Engineer: The target is emfourin, a protealysin inhibitor from Aureibaculum.

Target sequence: MFYNIHISGGFANIQREYEGKLDIDIQQKENLKKVLNNPNLVNENKNLTDAFVYDVKLNIDGKIYGATFNESTIPQEIVNLVDEIEKSTT

Starting nanobody, numbered sequentially along its chain: QVQLVESGGGLVQAGGSLRLSCAASERDGRVIEMGWFRQAPGKEREFVAAISMISRMPDYADSVKGRFTISRDNNKNTISLQMNSLKPEDTAVYYCAARVLYIYDGDTYYEDHWGQGTQVTVSS

The predicted pose of the binder on its target:
């Protein structure tokens, strides 16, 4: 699986981009496809303007899946993926 | 409701090391980010380091990058700041901060909470 994840916001108003390849099993592929096909809008809650925004693009088996999340909408599957990417790059 | 308990400040010679610790008690919110700010006398509070409690990614001010390391404890809502190669310019009161996400009546809010501060003094 190929990933491109952009994270912005937080205390320091950061801009971070993660790009690479991660081998994942079939169950994780299906879980990620499910959460990315049911996107939540990053919108309207003005109280979250400084909070983190997660822009996620995955290439899974040649198909592109993408969605944008904030702190209140980010699925646990995406949180787990970011954690897994962190472990593989450090 | 949220309480921040800081520890680890003190006096150290230049080139020395200190480790700060902060634990946040949560009640009805989700801690989404924790970090450290510092304030020297007559200056504004400035960012030092932070870590997302969601993605676990650290971030640092340029002035401390490579010398300071922020880490998340396995315990919920606890962070540490390892400060190495300390300089007199690092002398300040260091404040722990936590950004907490709340949901109330269908609306989402966040609030920033601050510790009381701990003095770090680096002598030349």
């Amino acid at each position: 699986m190929f990933y491109n994840i952009h994270i912005s916001g937080g205390f320091a108003n950061i801009q971070r981009e993660y790009e690479g390849k991660l081998d994942i099993d079939i169950q994780q592929k299906e879980n990620l496809k499910k959460v990315l096909n049911n996107p939540n809008l990053v919108n309207e809650n003005k109280n979250l303007t400084d909070a983190f925004v997660y822009d996620v693009k995955l290439n899974i088996d040649g198909k592109i899946y993408g969605a944008t999340f904030n702190e209140s909408t980010i699925p646990q599957e995406i949180v787990n993926l970011v954690d897994e990417i962190e472990k593989s790059t450090t | 409701q949220v309480q921040l308990v800081e520890s680890g400040g003190g006096l150290v010679q230049a080139g020395g090391s200190l480790r700060l610790s902060c634990a946040a008690s949560e009640r009805d919110g989700r801690v989404i980010e924790m970090g450290w700010f510092r304030q020297a006398p007559g200056k504004e509070r400035e960012f030092v380091a932070a870590i997302s409690m969601i993605s676990r990614m650290p971030d640092y001010a340029d002035s401390v990058k490579g010398r300071f390391t922020i880490s998340r404890d396995n315990n919920k809502n606890t962070i540490s700041l390892q400060m190495n190669s300390l300089k007199p310019e690092d002398t300040a009161v260091y404040y722990c901060a936590a950004r907490v996400l709340y949901i109330y009546d269908g609306d989402t809010y966040y609030e920033d909470h601050w510790g009381q501060g701990t003095q770090v003094t680096v002598s030349s």

Analyst: Every structure and effect on binding here is a computed prediction, presumably a reasonable guess, and none is measured.

Engineer: The first mutant combines Ala50Leu and Ile54Val in the binder's CDR2 with Arg99Phe in CDR3. What happens?

Analyst: Predicted affinity decreases. The changes add hydrophobic bulk at 50, trim 54 and replace a positive charge with an aromatic ring at 99. Neither design has a reliable placement on the target, so contacts cannot explain the result. The starting sequence remains the template, the best design so far, on which the next mutant is built.

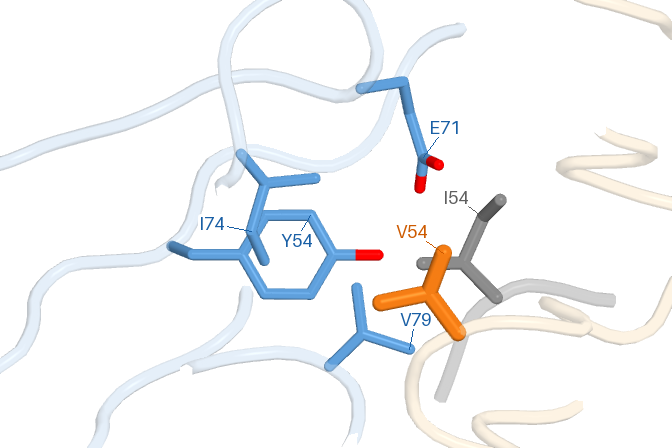
Ile54Val with target Tyr54, Glu71, Ile74 and Val79, showing the old side chain in gray, the new one in orange and target residues in blue. Only one of the repeated predictions is pictured each time, with dashes for its possible hydrogen bonds; the description keeps to bonds found in a majority of the models.

Engineer: What about Glu33Ile and Met34Arg in CDR1, with Ala98Met in CDR3?

Analyst: Together they are predicted to weaken binding. CDR1 loses an acid and gains a base, while 98 grows longer. The binding geometry is uncertain, and no single change can be blamed.

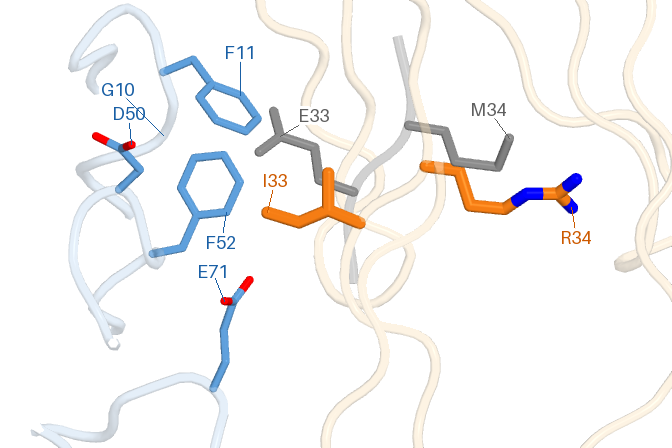
Glu33Ile and Met34Arg with target Gly10, Phe11, Asp50, Phe52 and Glu71.

Engineer: And Asp107Arg, Glu111Ala and Asp112Val, all in CDR3?

Analyst: The modelled interaction stays about the same, so the template stands. Removing three acids and adding an arginine makes the loop much more positive, yet gives the nanobody no definite position on the target.

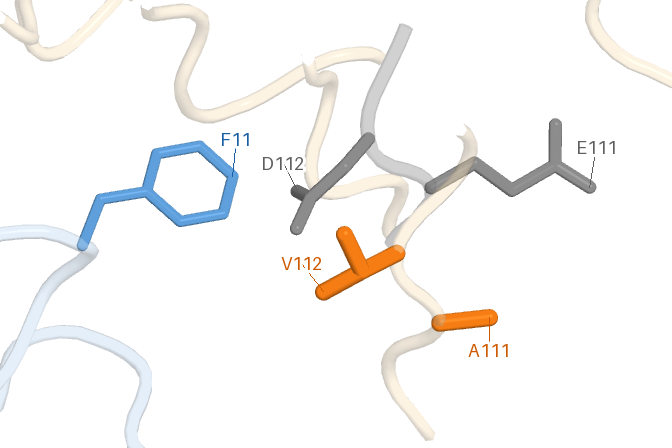
Asp112Val and Glu111Ala with target Phe11.

Engineer: What does Arg99Pro do alone?

Analyst: It is predicted to destabilize the complex. Proline removes the charge and restricts the CDR3 backbone. Either could matter, but there are no dependable contacts to distinguish them.

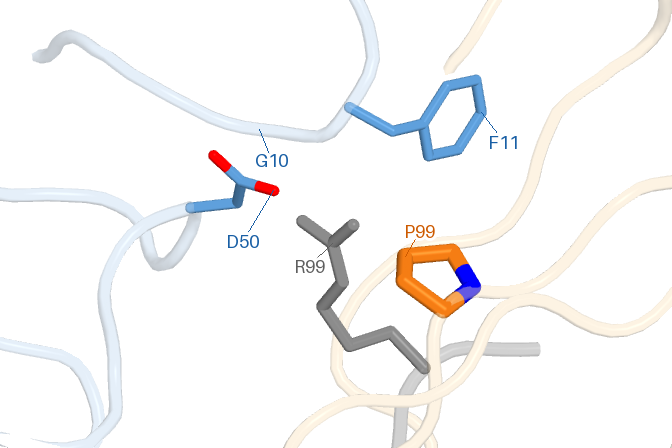
Arg99Pro with target Gly10, Phe11 and Asp50.

Engineer: How do Ile32Arg and Glu33Ile in CDR1 fare with Pro58Gln in CDR2?

Analyst: The modelled interaction gets weaker. CDR1 again becomes more positive, and CDR2 loses a rigid proline. Glu33Ile has now appeared in two unfavorable mutants, but always with other changes and without a settled geometry, so its own effect is unknown.

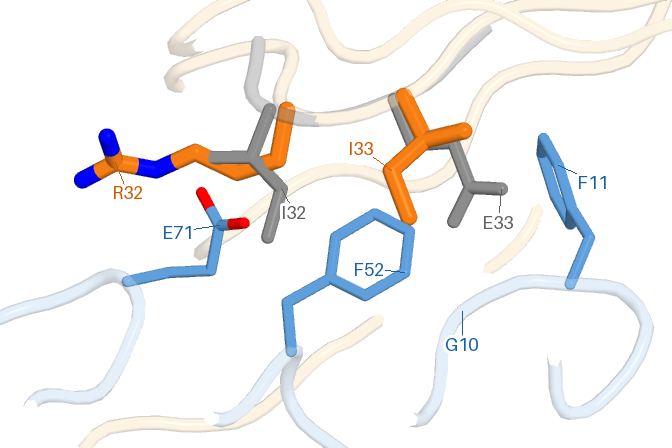
Glu33Ile and Ile32Arg with target Gly10, Phe11, Phe52 and Glu71.

Engineer: Suppose the changes are Glu33Trp, Met34Phe and Arg99Ile.

Analyst: That combination is predicted to weaken binding. It puts two aromatic rings in CDR1 and a branched hydrocarbon in CDR3, at the cost of two charges. The extra hydrophobic surface produces no clear interface.

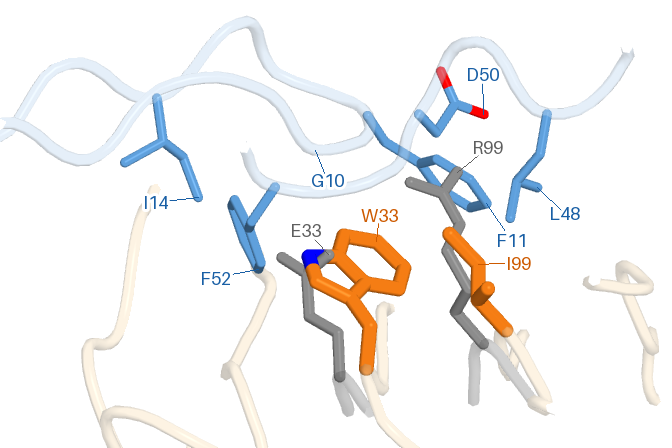
Glu33Trp and Arg99Ile with target Phe11, Ile14, Leu48, Asp50 and Phe52.

Engineer: What about reversing a charge with Arg99Glu?

Analyst: Predicted affinity decreases. Since glutamate and proline are each unfavorable alone, arginine's length or positive charge may be useful here, though no trustworthy contacts support that inference.

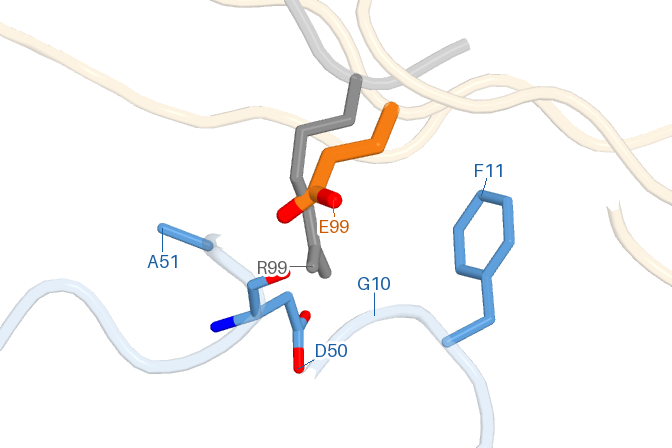
Arg99Glu with target Gly10, Phe11, Asp50 and Ala51.

Engineer: How does Ser52Tyr in CDR2 compare with the template?

Analyst: Predicted affinity is essentially unchanged. Tyrosine keeps a hydroxyl but carries it on a large ring, and where the nanobody sits is still unresolved.

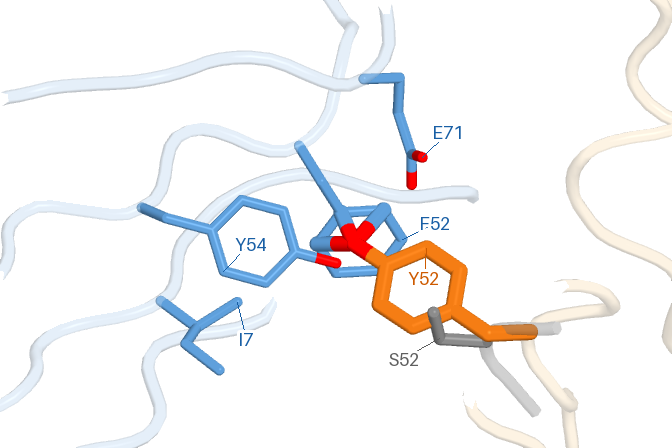
Ser52Tyr with target Ile7, Phe52, Tyr54 and Glu71.

Engineer: And Ser52Ile paired with Tyr110Gln in CDR3?

Analyst: The pair is predicted to leave binding about where it is. CDR2 gains a hydrophobic side chain and CDR3 trades a ring for an amide. Without a firm placement, I cannot tell whether both are neutral or they cancel.

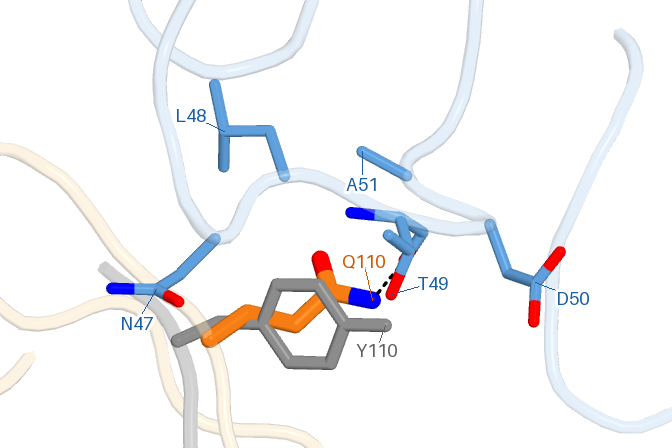
Tyr110Gln with target Asn47, Leu48, Thr49, Asp50 and Ala51.

Engineer: What if Ser52Ile comes with Ala97Val, at the start of CDR3?

Analyst: The modelled interaction is again about as strong as before. Both changes add branched hydrophobic bulk, and the binding arrangement stays uncertain. Neither is kept.

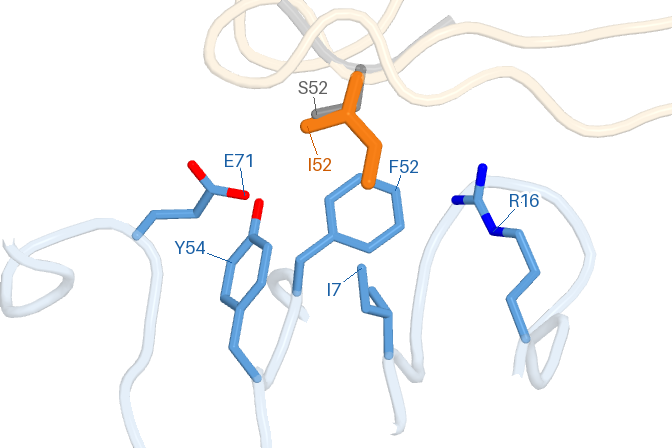
Ser52Ile with target Ile7, Arg16, Phe52, Tyr54 and Glu71.

Engineer: What comes of Arg56Thr in CDR2?

Analyst: Predicted affinity holds level. A long cationic side chain becomes short and neutral, with no reliable contacts to compare. The template is still the starting sequence.

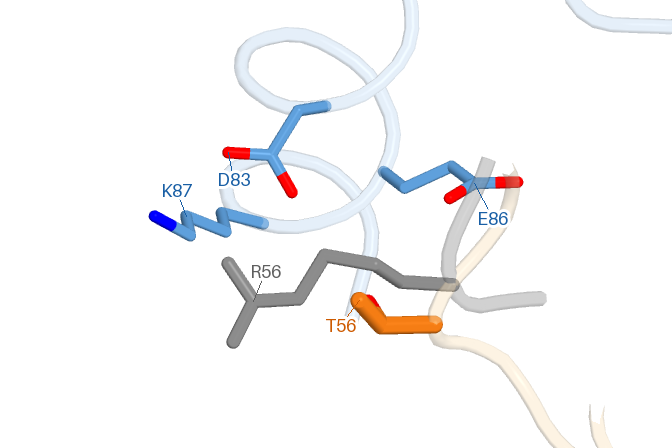
Arg56Thr with target Asp83, Glu86 and Lys87.

Engineer: And the neighboring change, Ser55Val?

Analyst: It is predicted to strengthen binding greatly. With serine the nanobody has no dependable placement; with valine it settles on the target, and binder Val55 rests against target Tyr54, Val79 and Val82. That strand tyrosine and those two helix valines form a hydrophobic patch, which probably suits a compact nonpolar side chain far better than a hydroxyl that is costly to take out of water. This mutant becomes the template.

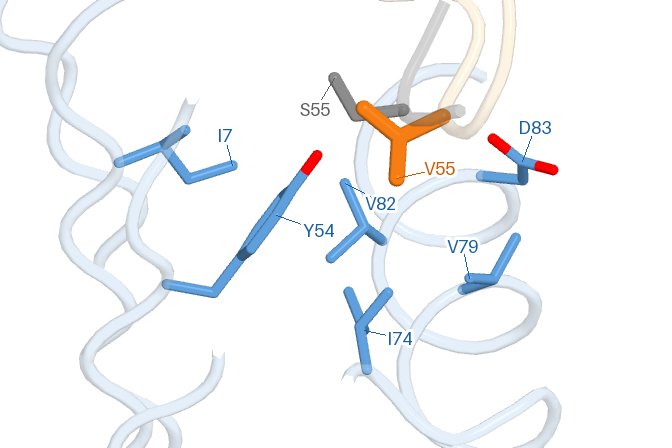
Ser55Val with target Ile7, Tyr54, Ile74, Val79, Val82 and Asp83.

Engineer: On that template, what do Asp28Thr and Ile32Val in CDR1 do?

Analyst: The modelled interaction gets stronger. Position 28 has no consistent target contact in either form, and valine at 32 lies against target Glu71 just as isoleucine does. The contact differences appear in CDR3. Binder Arg99 gains a salt bridge to target Asp50, binder Leu101 meets target Glu71, and binder Asp107 meets target Lys46, while the backbone of binder Thr108 loses its hydrogen bond to target Asn45.

The benefit may be indirect, with CDR1 letting CDR3 sit differently. Neither change can take the credit alone, and both enter the template.

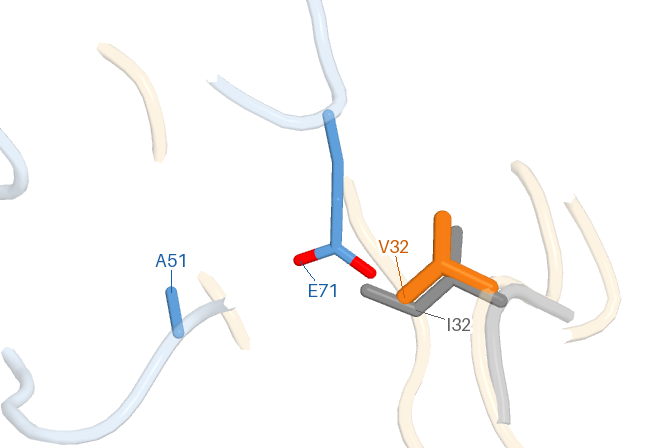
Ile32Val with target Ala51 and Glu71.

Engineer: What happens with Asp107Asn in CDR3?

Analyst: Predicted affinity hardly moves. The neutral amide still leans on target Lys46 but loses the aspartate's hydrogen bond to target Asn43, while binder Arg99 picks up contact with target Leu48. The charge and the lost bond may be worth little, or the new contact may compensate. The template keeps Asp107.

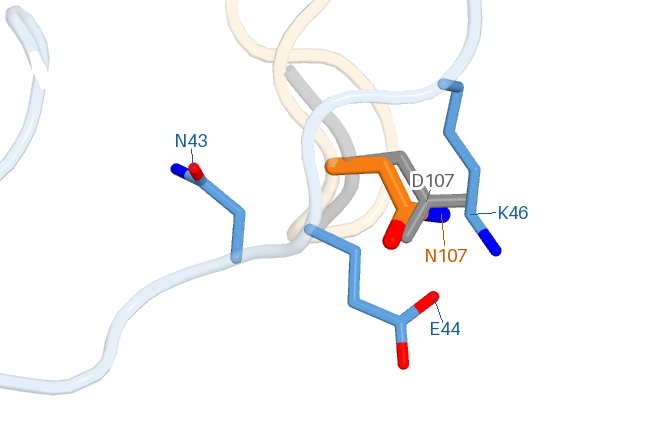
Asp107Asn with target Asn43, Glu44 and Lys46.

Engineer: How about Ile54Val and Pro58Thr in CDR2, together with Tyr110Thr in CDR3?

Analyst: They are predicted to stabilize the complex, and all three join the template. Binder position 54 only grazes the target around Tyr54 and Val79, before and after. Position 58 keeps its hydrogen bond to target Arg16, made through the binder's backbone. Binder Tyr110 lies against target Ala51 and hydrogen-bonds to target Glu71 and, through its backbone, Asn47; threonine merely brushes target Asn47, Thr49 and Ala51.

Elsewhere, binder Arg56 gains contact with target Glu86, and binder Arg99 gains contact with target Ala51 but loses its salt bridge to Asp50. Binder Asp107 and Thr108 lose their packing and backbone hydrogen bond, respectively, with target Lys46. Given these losses, the contacts do not readily explain the improvement.

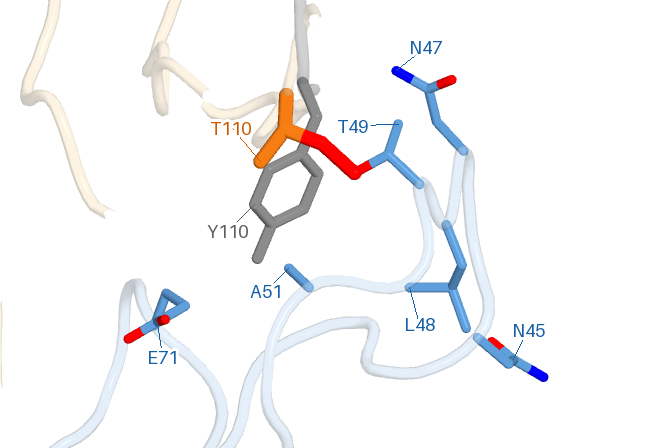
Tyr110Thr with target Asn47, Thr49, Ala51 and Glu71.

Engineer: What is the effect of Arg56Thr combined with Arg99Lys?

Analyst: The modelled interaction is about the same, so both arginines stay. Threonine at 56 keeps the backbone hydrogen bond to target Asp83 and the packing against Asp83 and Glu86. It adds another hydrogen bond to Asp83 and gives up contact with target Lys87, whose positive charge sits close to the arginine's.

Lysine at 99 still lies against target Phe11, Asp50 and Ala51, but lacks arginine's hydrogen bond to the Asp50 backbone. That fits a preference for a long, positive side chain, although the two changes could offset each other.

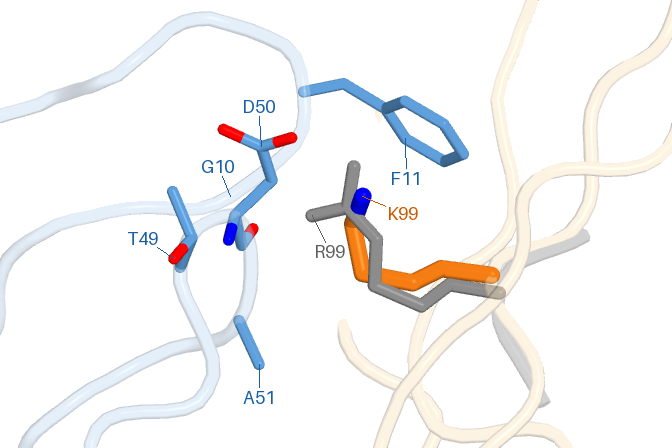
Arg99Lys with target Gly10, Phe11, Thr49, Asp50 and Ala51.

Engineer: And Arg30Lys in CDR1?

Analyst: It is predicted to make no appreciable difference to binding. Arginine only skims target Glu71, and lysine has no lasting contact. Keeping the charge at such a peripheral position presumably disturbs little. The template is unchanged.

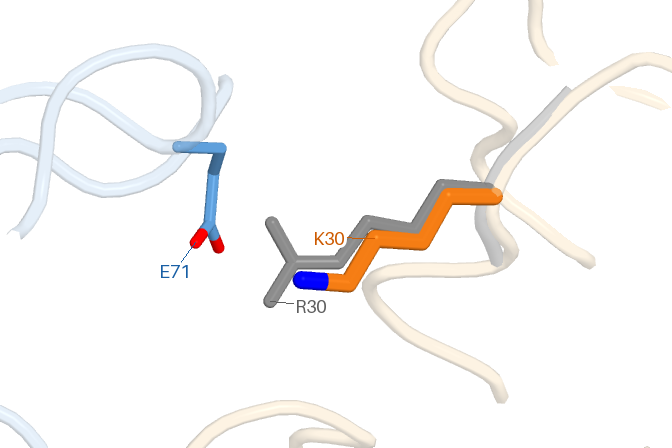
Arg30Lys with target Glu71.

Engineer: What does Glu33Lys do in the same loop?

Analyst: Predicted affinity decreases sharply. Binder Glu33 fits against target Gly10, Phe11 and Phe52 and hydrogen-bonds to the Phe11 backbone. With lysine, the nanobody no longer has a reliable placement. A carboxylate can accept a hydrogen bond from a backbone NH, whereas lysine's ammonium group cannot, so the change probably removes an anchor on this target loop. Glu33 stays.

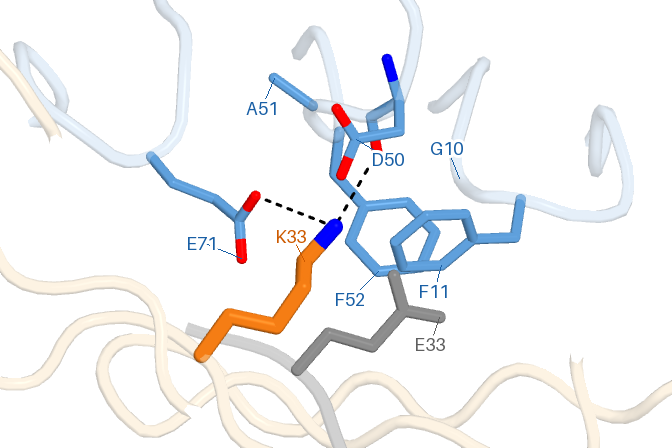
Glu33Lys with target Gly10, Phe11, Asp50, Ala51 and Phe52.

Engineer: How does Val55Trp in CDR2 fare?

Analyst: It is predicted to destabilize the complex severely. Tryptophan keeps valine's contacts with target Tyr54, Val79 and Val82, reaches target Ile7 and adds a hydrogen bond to Tyr54. Next door, however, binder Arg56 loses its backbone hydrogen bond to target Asp83 and its packing against Asp83 and Glu86. The large ring plausibly pushes this part of CDR2 off the helix, costing more than its own contacts repay. The template keeps Val55.

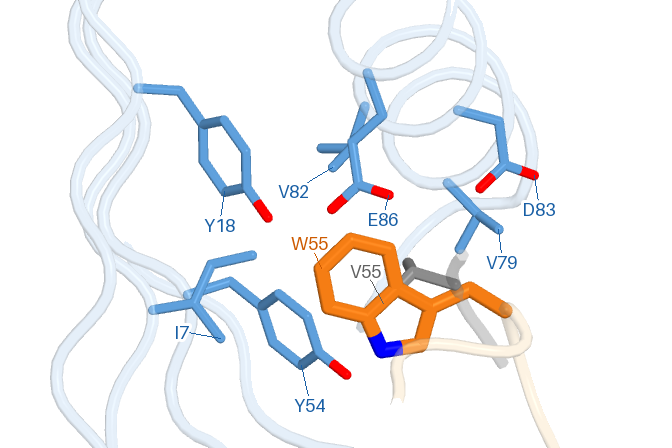
Val55Trp with target Ile7, Tyr54, Val79, Val82, Asp83 and Glu86.

Engineer: Which design is best overall?

Analyst: The template carrying Asp28Thr, Ile32Val, Ile54Val, Ser55Val, Pro58Thr and Tyr110Thr. Its predicted binding is far stronger than the starting design's, and its interface is modelled with confidence.

Its sequence is: QVQLVESGGGLVQAGGSLRLSCAASERTGRVVEMGWFRQAPGKEREFVAAISMVVRMTDYADSVKGRFTISRDNNKNTISLQMNSLKPEDTAVYYCAARVLYIYDGDTYTEDHWGQGTQVTVSS

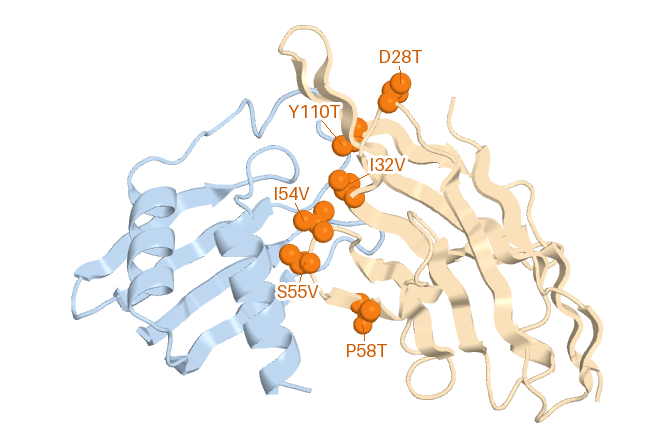
The whole final complex, with the target pale blue, the binder pale orange and side chains that differ from the start as orange spheres.

Engineer: What does this target want from a binder?

Analyst: The predictions most clearly favor a compact hydrophobic side chain at binder position 55, facing target Tyr54, Val79 and Val82. Valine suits it, while serine appears too small or polar and tryptophan too large. The surrounding CDR2 extends that hold. The backbones of binder Arg56 and Thr58 hydrogen-bond to target Asp83 and Arg16, respectively. Binder Met57 lies against target Ile7, Ile14, Arg16 and Phe52, and binder Asp59 forms a salt bridge with Arg16, though no mutant tests those two binder residues.

The other focus is target Phe11. The predictions favor glutamate at binder position 33, bonding to that residue's backbone, and a long, positive side chain at 99, reaching target Phe11, Asp50 and Ala51. The binder's framework Phe37 and Phe47, along with its Ala50 and Ala97, give Phe11 nonpolar surroundings. Binder Val32 and Leu101 add contact with target Glu71.

Conservative swaps appear tolerated at binder positions 30 and 107. The predictions argue against reversing the charge at 33 or 99, putting proline at 99, or making 55 so bulky that its neighbor loses contact with the target helix.